The starting design was a 69-residue minibinder that laid two helices across the strands and loops of its target, the urease accessory protein UreE from Nevskiaceae.

Target sequence: MLRLTTVADARDVRCAPRELVLSFAERSRSRLRSVLDDGTDVGVLLPRGTVLRGGDLLRAETGEVVRVRAAIEPLYRVTAREDDADPRFSLLRAAYHLGNRHVPLMLAPQALHLEQDPVLREMLQRLGLIVAECVAPFEPESGAYGGGHRHDHDAQGGSLGEQLSREAHARRAVDLSTLQFHR

Starting binder sequence: NETIEEKIQELRDVLEGLRKRARKLRGFGERARKSGDEINAEALAEFFRTFRRARRAILRRIRELKAQL

Computed backbone of the complex, before any changes:
């Protein structure tokens, strides 16, 4: 079993690494078992609270580097109606209510993405939003609190860096080409 | 400290998770083709190529482990 235990740096990669395709649920686990495309049995053993993203590099105890790829998953894509008087505010309001329910969200400039849930679909439709089925890699926004609390004013100051990271991840949300070309 | 039977069971759990996702996406794939949604149809074709490869690999690994019992 190939044991993947640390995060590697892109500068350590000499050739195209083998890929490990994981869902969001799998990428959020500190311990999981999986397989590479070639049948290699792998164990991922990372510190609690680590969330892997597509493109992340993992180093095995053997020294090999493996690249994580986010699996394609069934999602809802939520957009405002064409006749919405204030479409960005409608999406902002929806994101607020979904956040209060602890729903993982992948944000885009004019859309929200979430895992499929008929109850949430009904709620969003009652808010006047369009809910469409789609398939894509799912990389939702990370939590805003890294160990600080809301009563800590310095923790609020760190939110700009989180916003910039969120925007960068949102720009990557529409890439549907997650292809393994080699056999 | 992990037994061969435990390794096999963990791989079966991985395989079942993949099978559940494949069943869910097959229905969506039929709907996407009917609606002419080429972007989602292409993404699903890639998913099923990757799924078939992964299923084959997991089943091979399970057979190898069973041979050690």
């Amino acid at each position: 079993m190939l044991r993947l235990t640390t995060v590697a740096d892109a500068r350590d990669v000499r050739c195209a690494p083998r890929e490990l395709v994981l869902s969001f649920a799998e990428r959020s686990r500190s311990r999981l078992r999986s397989v590479l495309d070639d049948g290699t049995d792998v164990g991922v053993l990372l510190p609690r609270g680590t969330v892997l993203r597509g493109g992340d590099l993992l180093r095995a105890e053997t020294g090999e580097v493996v690249r994580v790829r986010a699996a394609i998953e069934p999602l809802y894509r939520v957009t405002a109606r064409e006749d919405d008087a204030d479409p960005r505010f409608s999406l902002l309001r929806a994101a607020y209510h979904l956040g209060n329910r602890h729903v993982p969200l992948m944000l885009a400039p004019q859309a929200l993405h979430l895992e499929q849930d008929p109850v949430l679909r009904e709620m969003l439709q009652r808010l006047g939003l369009i809910v469409a089925e789609c398939v894509a890699p799912f990389e939702p926004e990370s939590g805003a609190y890294g160990g600080g609390h809301r009563h800590d004013h310095d923790a609020q100051g760190g939110s700009l860096g989180e916003q910039l990271s969120r925007e960068a991840h949102a720009r990557r949300a529409v890439d549907l080409s997650t292809l393994q070309f080699h056999r | 400290n992990e037994t061969i039977e435990e390794k096999i069971q963990e791989l079966r759990d991985v395989l079942e998770g993949l099978r559940k996702r494949a069943r869910k996406l097959r229905g969506f794939g039929e709907r996407a083709r009917k609606s002419g949604d080429e972007i989602n149809a292409e993404a699903l074709a890639e998913f099923f190529r990757t799924f078939r490869r992964a299923r084959r690999a997991i089943l091979r690994r399970i057979r190898e482990l069973k041979a050690q019992l």

The binder's E2, K7, E10 and L11 gathered around target R33. Further along helix 1, L25 rested on target P74 and F28 on target E133, C134 and V135, while R21 and R31 formed salt bridges with target E26 and E133. In helix 2, N40 and L44 met target V135, and R53, I58 and R61 met target D37, V35 and D41, respectively.

Each variant was made from, and compared with, the best design so far, called the parent sequence. All structures and binding effects were computed, not measured, and may be mistaken.

## Variant 1: L25I

Binder L25, in helix 1, lay against target P74. According to the prediction, the L25I variant bound better than the starting design, and it became the parent sequence. Isoleucine kept P74 and also reached target I72, E73 and V135, while binder T50 gained contact with target V21. Branching nearer the backbone probably fitted this largely nonpolar patch more closely.

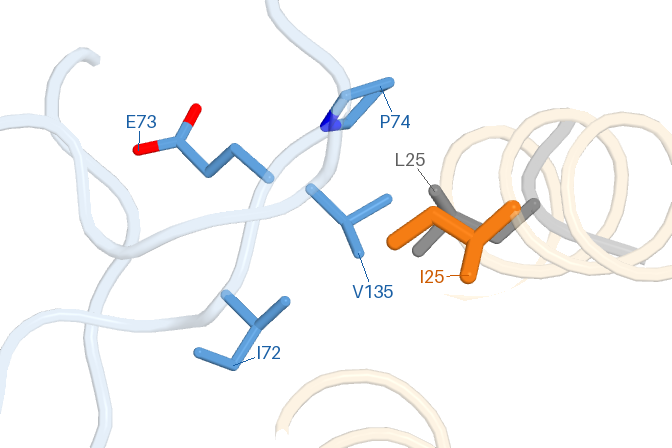
L25I is shown with the old side chain in gray, the new one in orange, and target I72, E73, P74 and V135 in blue. The close-ups each come from a single predicted structure, whose polar contacts are dashed; the text follows the consensus of the predictions, so the two can differ.

## Variant 2: I25Y

Tyrosine next replaced binder I25, which touched target I72, E73, P74 and V135. In the computational screen, I25Y was predicted to weaken binding greatly, so isoleucine stayed. No reliable bound arrangement emerged. A site that accommodated leucine and isoleucine may have lacked room for a long ring with a polar tip.

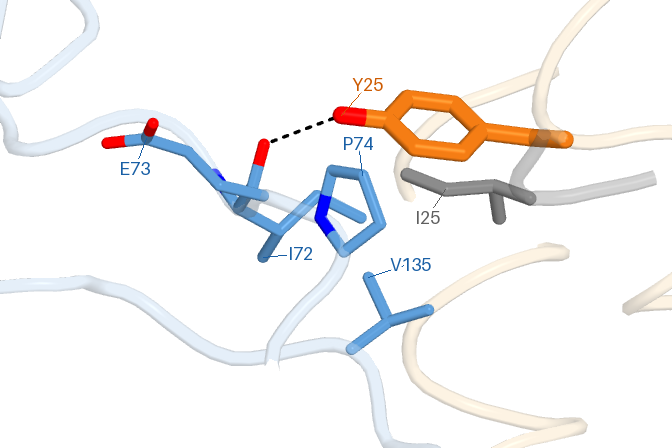
I25Y is shown with target I72, E73, P74 and V135.

## Variant 3: L11Q

In the parent sequence, L11 of helix 1 only grazed target V35 and D41. The L11Q substitution reduced predicted affinity and was dropped. Glutamine made a hydrogen bond to D41, and binder R21 paired with target E26. These polar gains perhaps failed to repay the loss of leucine's hydrophobic surface.

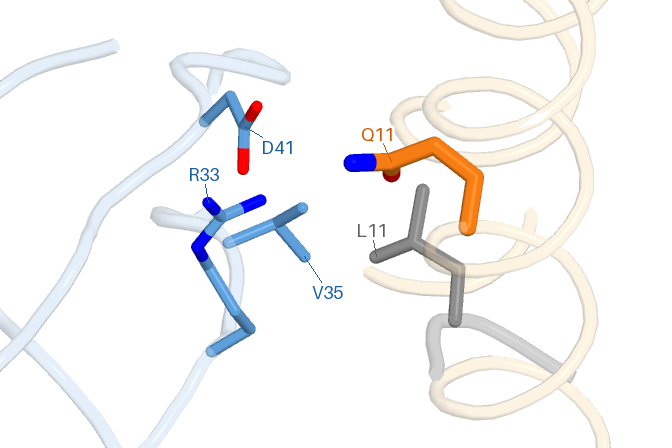
L11Q appears beside target R33, V35 and D41.

## Variant 4: R53K

Binder R53, in helix 2, leaned on target D37 and formed a salt bridge with it. R53K was expected to leave the binder about as potent at binding as the parent sequence, which was retained. Lysine preserved both interactions, suggesting that either long, positive side chain could serve.

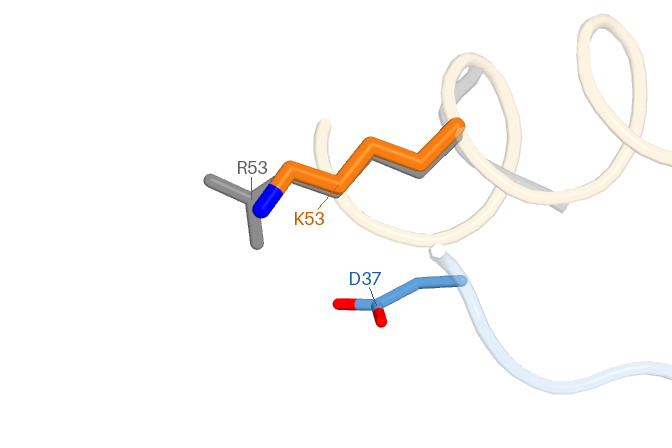
R53K is shown with target D37.

## Variant 5: R21K

In the parent sequence, R21 of helix 1 lay along target E73 and P74. The R21K variant was modelled as binding less well and was set aside. Lysine formed a salt bridge with target E26 but gave up the earlier packing. Because charge was conserved, arginine's reach and flat end group may have been what mattered.

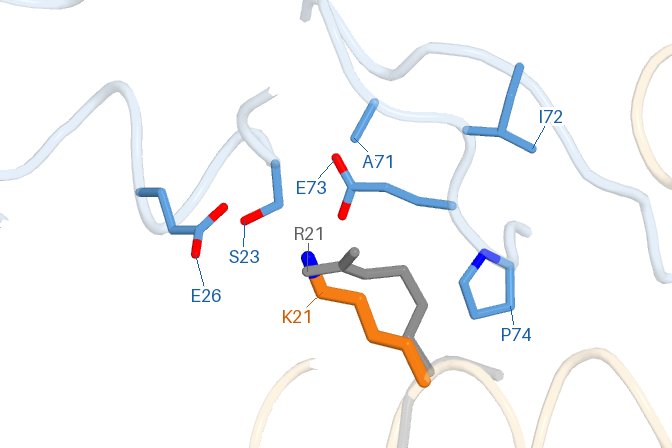
R21K appears among target residues including E26, E73 and P74.

## Variant 6: E46K

Binder E46, in helix 2, made a salt bridge with target R69 and touched target I72. E46K was predicted to weaken binding, and glutamate was kept. Lysine placed a positive charge near R69, and binder A43 lost contact with I72. Turning an attraction into a repulsion was the likely cost.

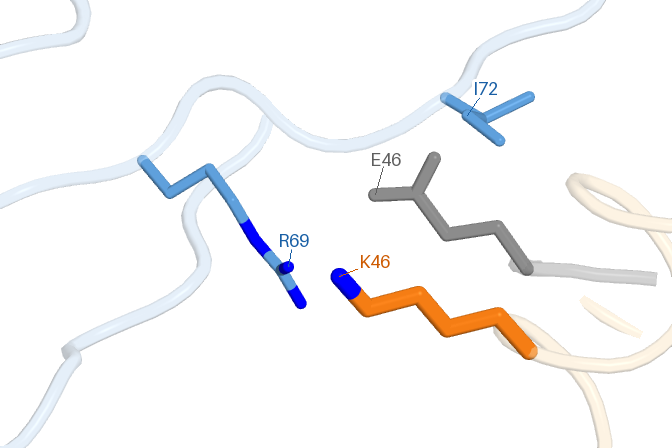
E46K is shown with target R69 and I72.

## Variant 7: R21T, K24A and N40V

Binder R21 touched target E73 and P74, and binder K24 also met P74. In helix 2, N40 rested on target C134 and V135 and hydrogen-bonded to the V135 backbone. Together, R21T, K24A and N40V sharply reduced computed affinity and were discarded. The complex could not be modelled with confidence. The shorter side chains may have uncovered P74, and valine could not supply asparagine's hydrogen bond, but no single substitution could be blamed.

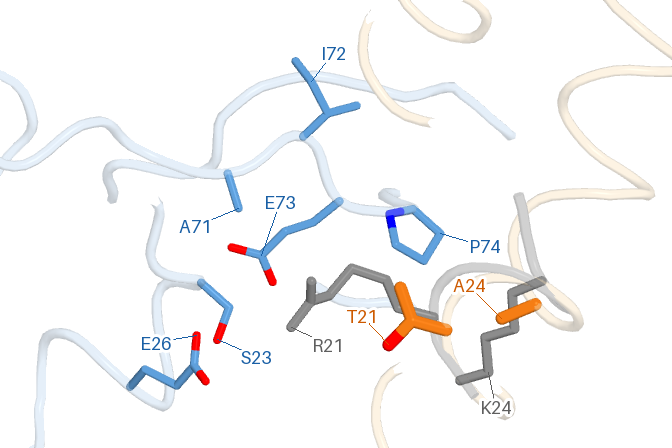
R21T and K24A are overlaid on the parent's pose, near target E26, I72, E73 and P74.

## Variant 8: R31H

Binder R31, in helix 1, formed a salt bridge with target E133. R31H was expected to render the binder far less potent at binding, so arginine remained. Histidine scarcely reached E133. Being shorter and mostly uncharged, it probably could not replace the ion pair, and contacts gained elsewhere with target R33, D41 and E26 did not compensate.

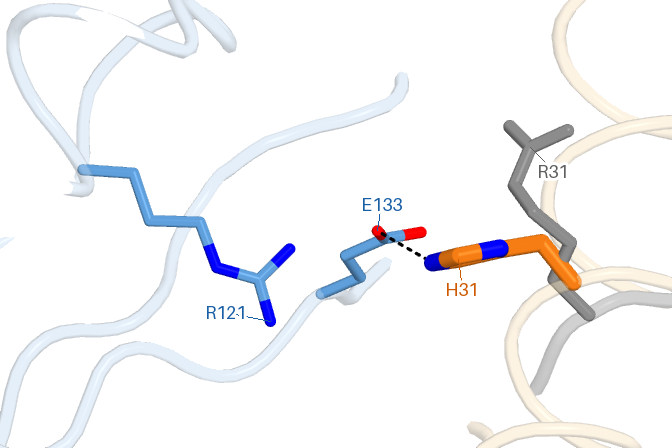
R31H is shown with target R121 and E133, with the parent overlaid on the variant's pose.

## Variant 9: E46P

Proline was tried in place of binder E46, the partner of target R69 and I72. According to the prediction, E46P bound far worse than the parent sequence, and it was rejected. Proline made no stable target contact, the binder shifted, and its A43 and R53 lost their packing against target I72 and D37. Beyond removing the salt bridge, proline probably distorted helix 2, which would explain a larger penalty than charge reversal.

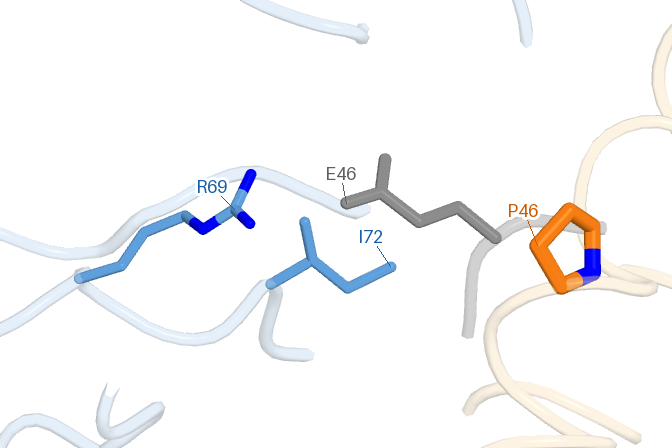
E46P appears beside target R69 and I72.

## Variant 10: I25N, N40V and R53Y

Binder I25 occupied the patch around target P74, binder N40 held the backbone of target V135, and binder R53 paired with target D37. The combination of I25N, N40V and R53Y was predicted to weaken binding severely and was not kept. No dependable placement was found. Lost nonpolar packing, a lost hydrogen bond and a lost charge could each have contributed.

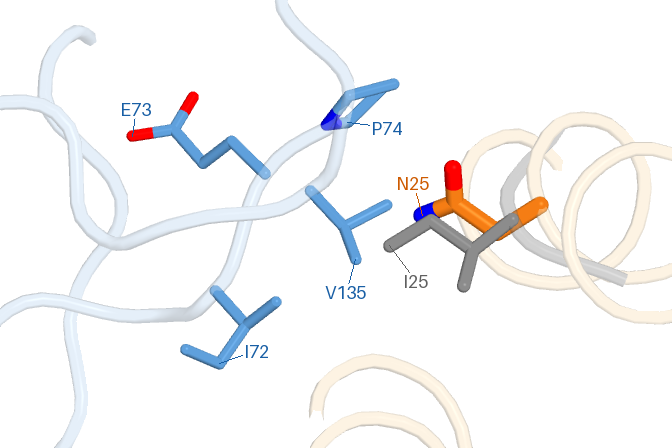
I25N is overlaid on the parent's pose, with target I72, E73, P74 and V135.

## Variant 11: K24Y

Binder K24, in helix 1, rested against target P74. The K24Y substitution lowered modelled affinity, leaving the parent sequence unchanged. Tyrosine nevertheless kept P74 and added hydrogen bonds to target Q116 and E133, so the contacts did not explain the result.

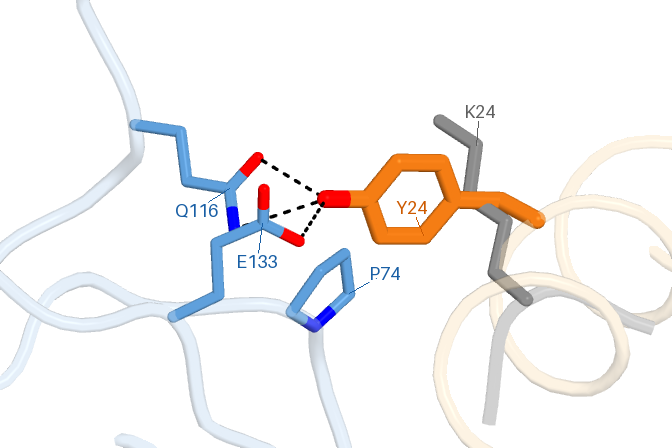
K24Y is shown with target P74, Q116 and E133.

## Variant 12: F47I

Binder F47, in helix 2, pressed against target I72. F47I was computed to make the binder much less potent at binding, and phenylalanine stayed. The variant had no well-defined position on the target. Hydrophobicity alone was apparently insufficient, and the ring's size or shape may have supported the interface or the binder's own fold.

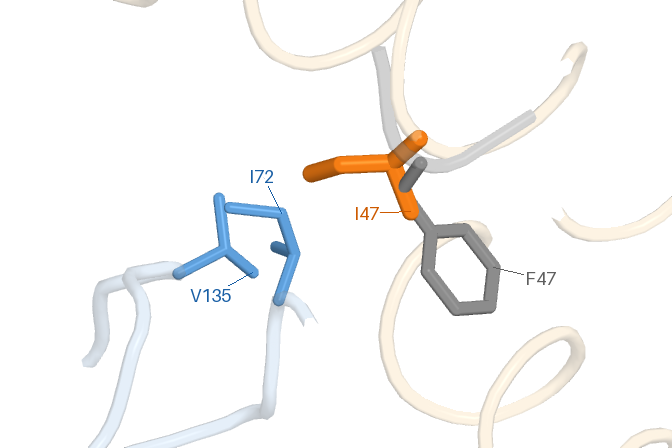
F47I is overlaid on the parent's pose, beside target I72 and V135.

## Variant 13: F28D

Binder F28, in helix 1, covered target E133, C134 and V135. By prediction, the F28D variant bound far more weakly than the parent sequence, and it was dropped. Modelling gave no trustworthy complex. Aspartate presumably removed nonpolar cover from this strand while bringing a like charge toward E133.

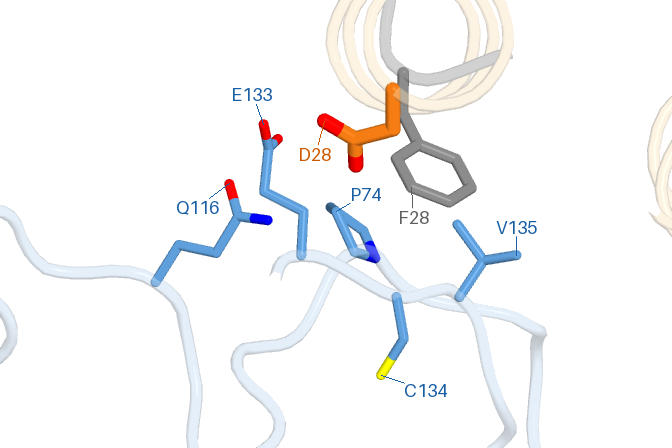
F28D is overlaid on the parent's pose, near target P74, E133, C134 and V135.

## Variant 14: R31W

Tryptophan replaced binder R31, the salt-bridge partner of target E133. In the screen, R31W was predicted to weaken binding drastically and was not adopted. Its bound arrangement was uncertain. As with histidine, a ring seemed a poor substitute for a long, positively charged side chain.

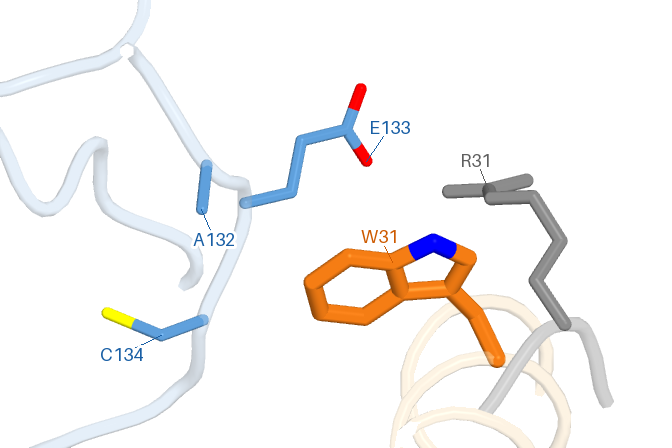
R31W appears beside target A132, E133 and C134.

## Variant 15: E10F

Binder E10, in helix 1, formed a salt bridge with target R33. The E10F substitution greatly enhanced predicted affinity and joined L25I in the parent sequence. Phenylalanine lay across target R33, S34, V35 and D41, the binder shifted, and its A57 met target D38. Broad packing against these strands was probably worth more than an ion pair competing with water.

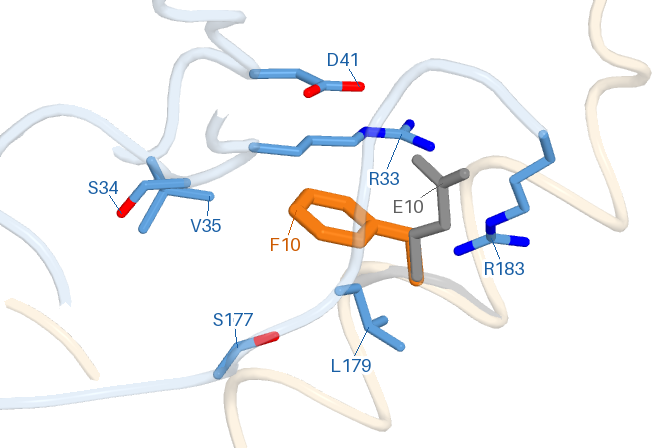
E10F is shown near target R33, S34, V35 and D41, with the earlier binder overlaid on the variant's pose.

## Variant 16: K24I, F28I and L44A

Binder K24 touched target P74, binder F28 covered target E133 through V135, and L44 of helix 2 met V135. Jointly, K24I, F28I and L44A were expected to render the binder more potent at binding, and all three entered the parent sequence. In a shifted pose, I24 kept P74, I28 contacted P74, E133 and V135, and A44 only brushed V135. Binder I25 regained contact with target I72 and E73. Compact nonpolar side chains may have let the helices settle more closely, although their contributions could not be separated.

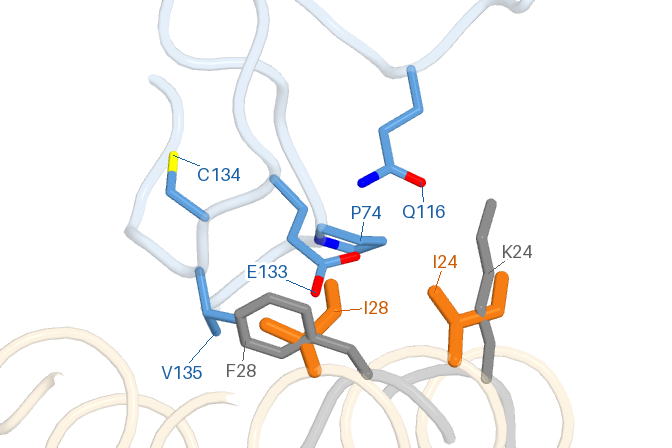
K24I and F28I are shown with target P74, Q116, E133, C134 and V135.

## Variant 17: F47D

Binder F47 still lay against target I72. According to the prediction, the F47D variant bound far worse than the parent sequence, and it was rejected. No convincing complex was obtained. Like isoleucine, aspartate lacked the ring, and it probably also put a charge into nonpolar surroundings.

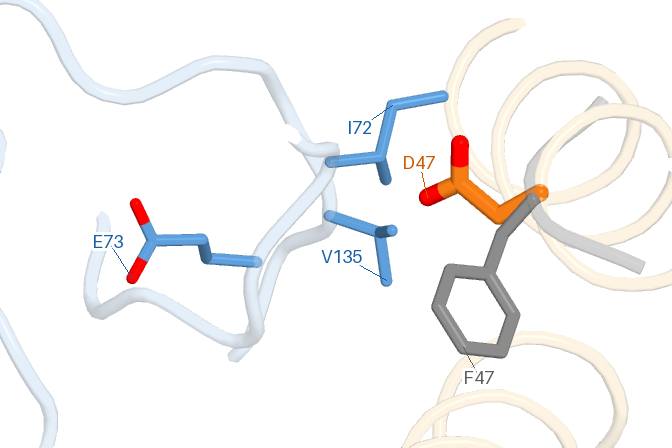
F47D is overlaid on the parent's pose, with target I72, E73 and V135.

## The resulting design

The best design overall carried E10F, K24I, L25I, F28I and L44A, and was predicted to bind far better than the start.

Final binder sequence: NETIEEKIQFLRDVLEGLRKRARIIRGIGERARKSGDEINAEAAAEFFRTFRRARRAILRRIRELKAQL

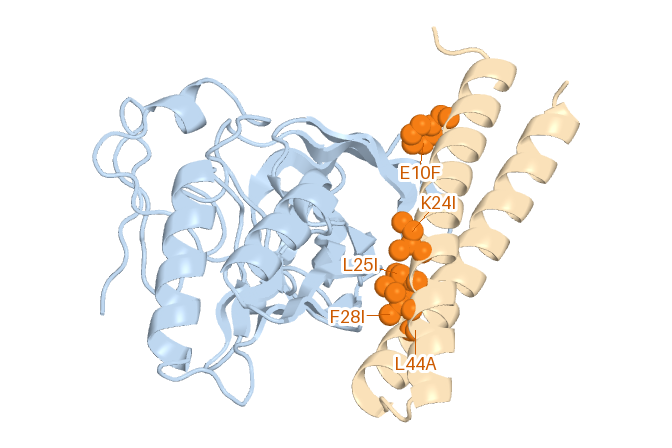
The final complex is shown with the target in pale blue, the binder in pale orange, and side chains that differ from the start as orange spheres.

The predictions favored nonpolar packing in two regions. In one, binder F10 covered target R33, S34, V35 and D41, with binder I58 also meeting V35. In the other, target I72, P74 and V135 were best served by isoleucine at binder position 25 and phenylalanine at 47. Isoleucines at 24 and 28 with alanine at 44 were favored as a set.

Around this packing, the predictions favored keeping binder L11, R21 against target P74, R31 opposite target E133, and E46 beside target I72. Binder N40 retained its hydrogen bond to the target backbone but was never changed alone, while position 53 accepted arginine or lysine.

The predictions argued against binder tyrosine at 24 or 25, aspartate at 28, losing the ring at 47, histidine or tryptophan at 31, and lysine or proline at 46. On this surface, well-fitted nonpolar side chains were favored over added hydrogen bonds.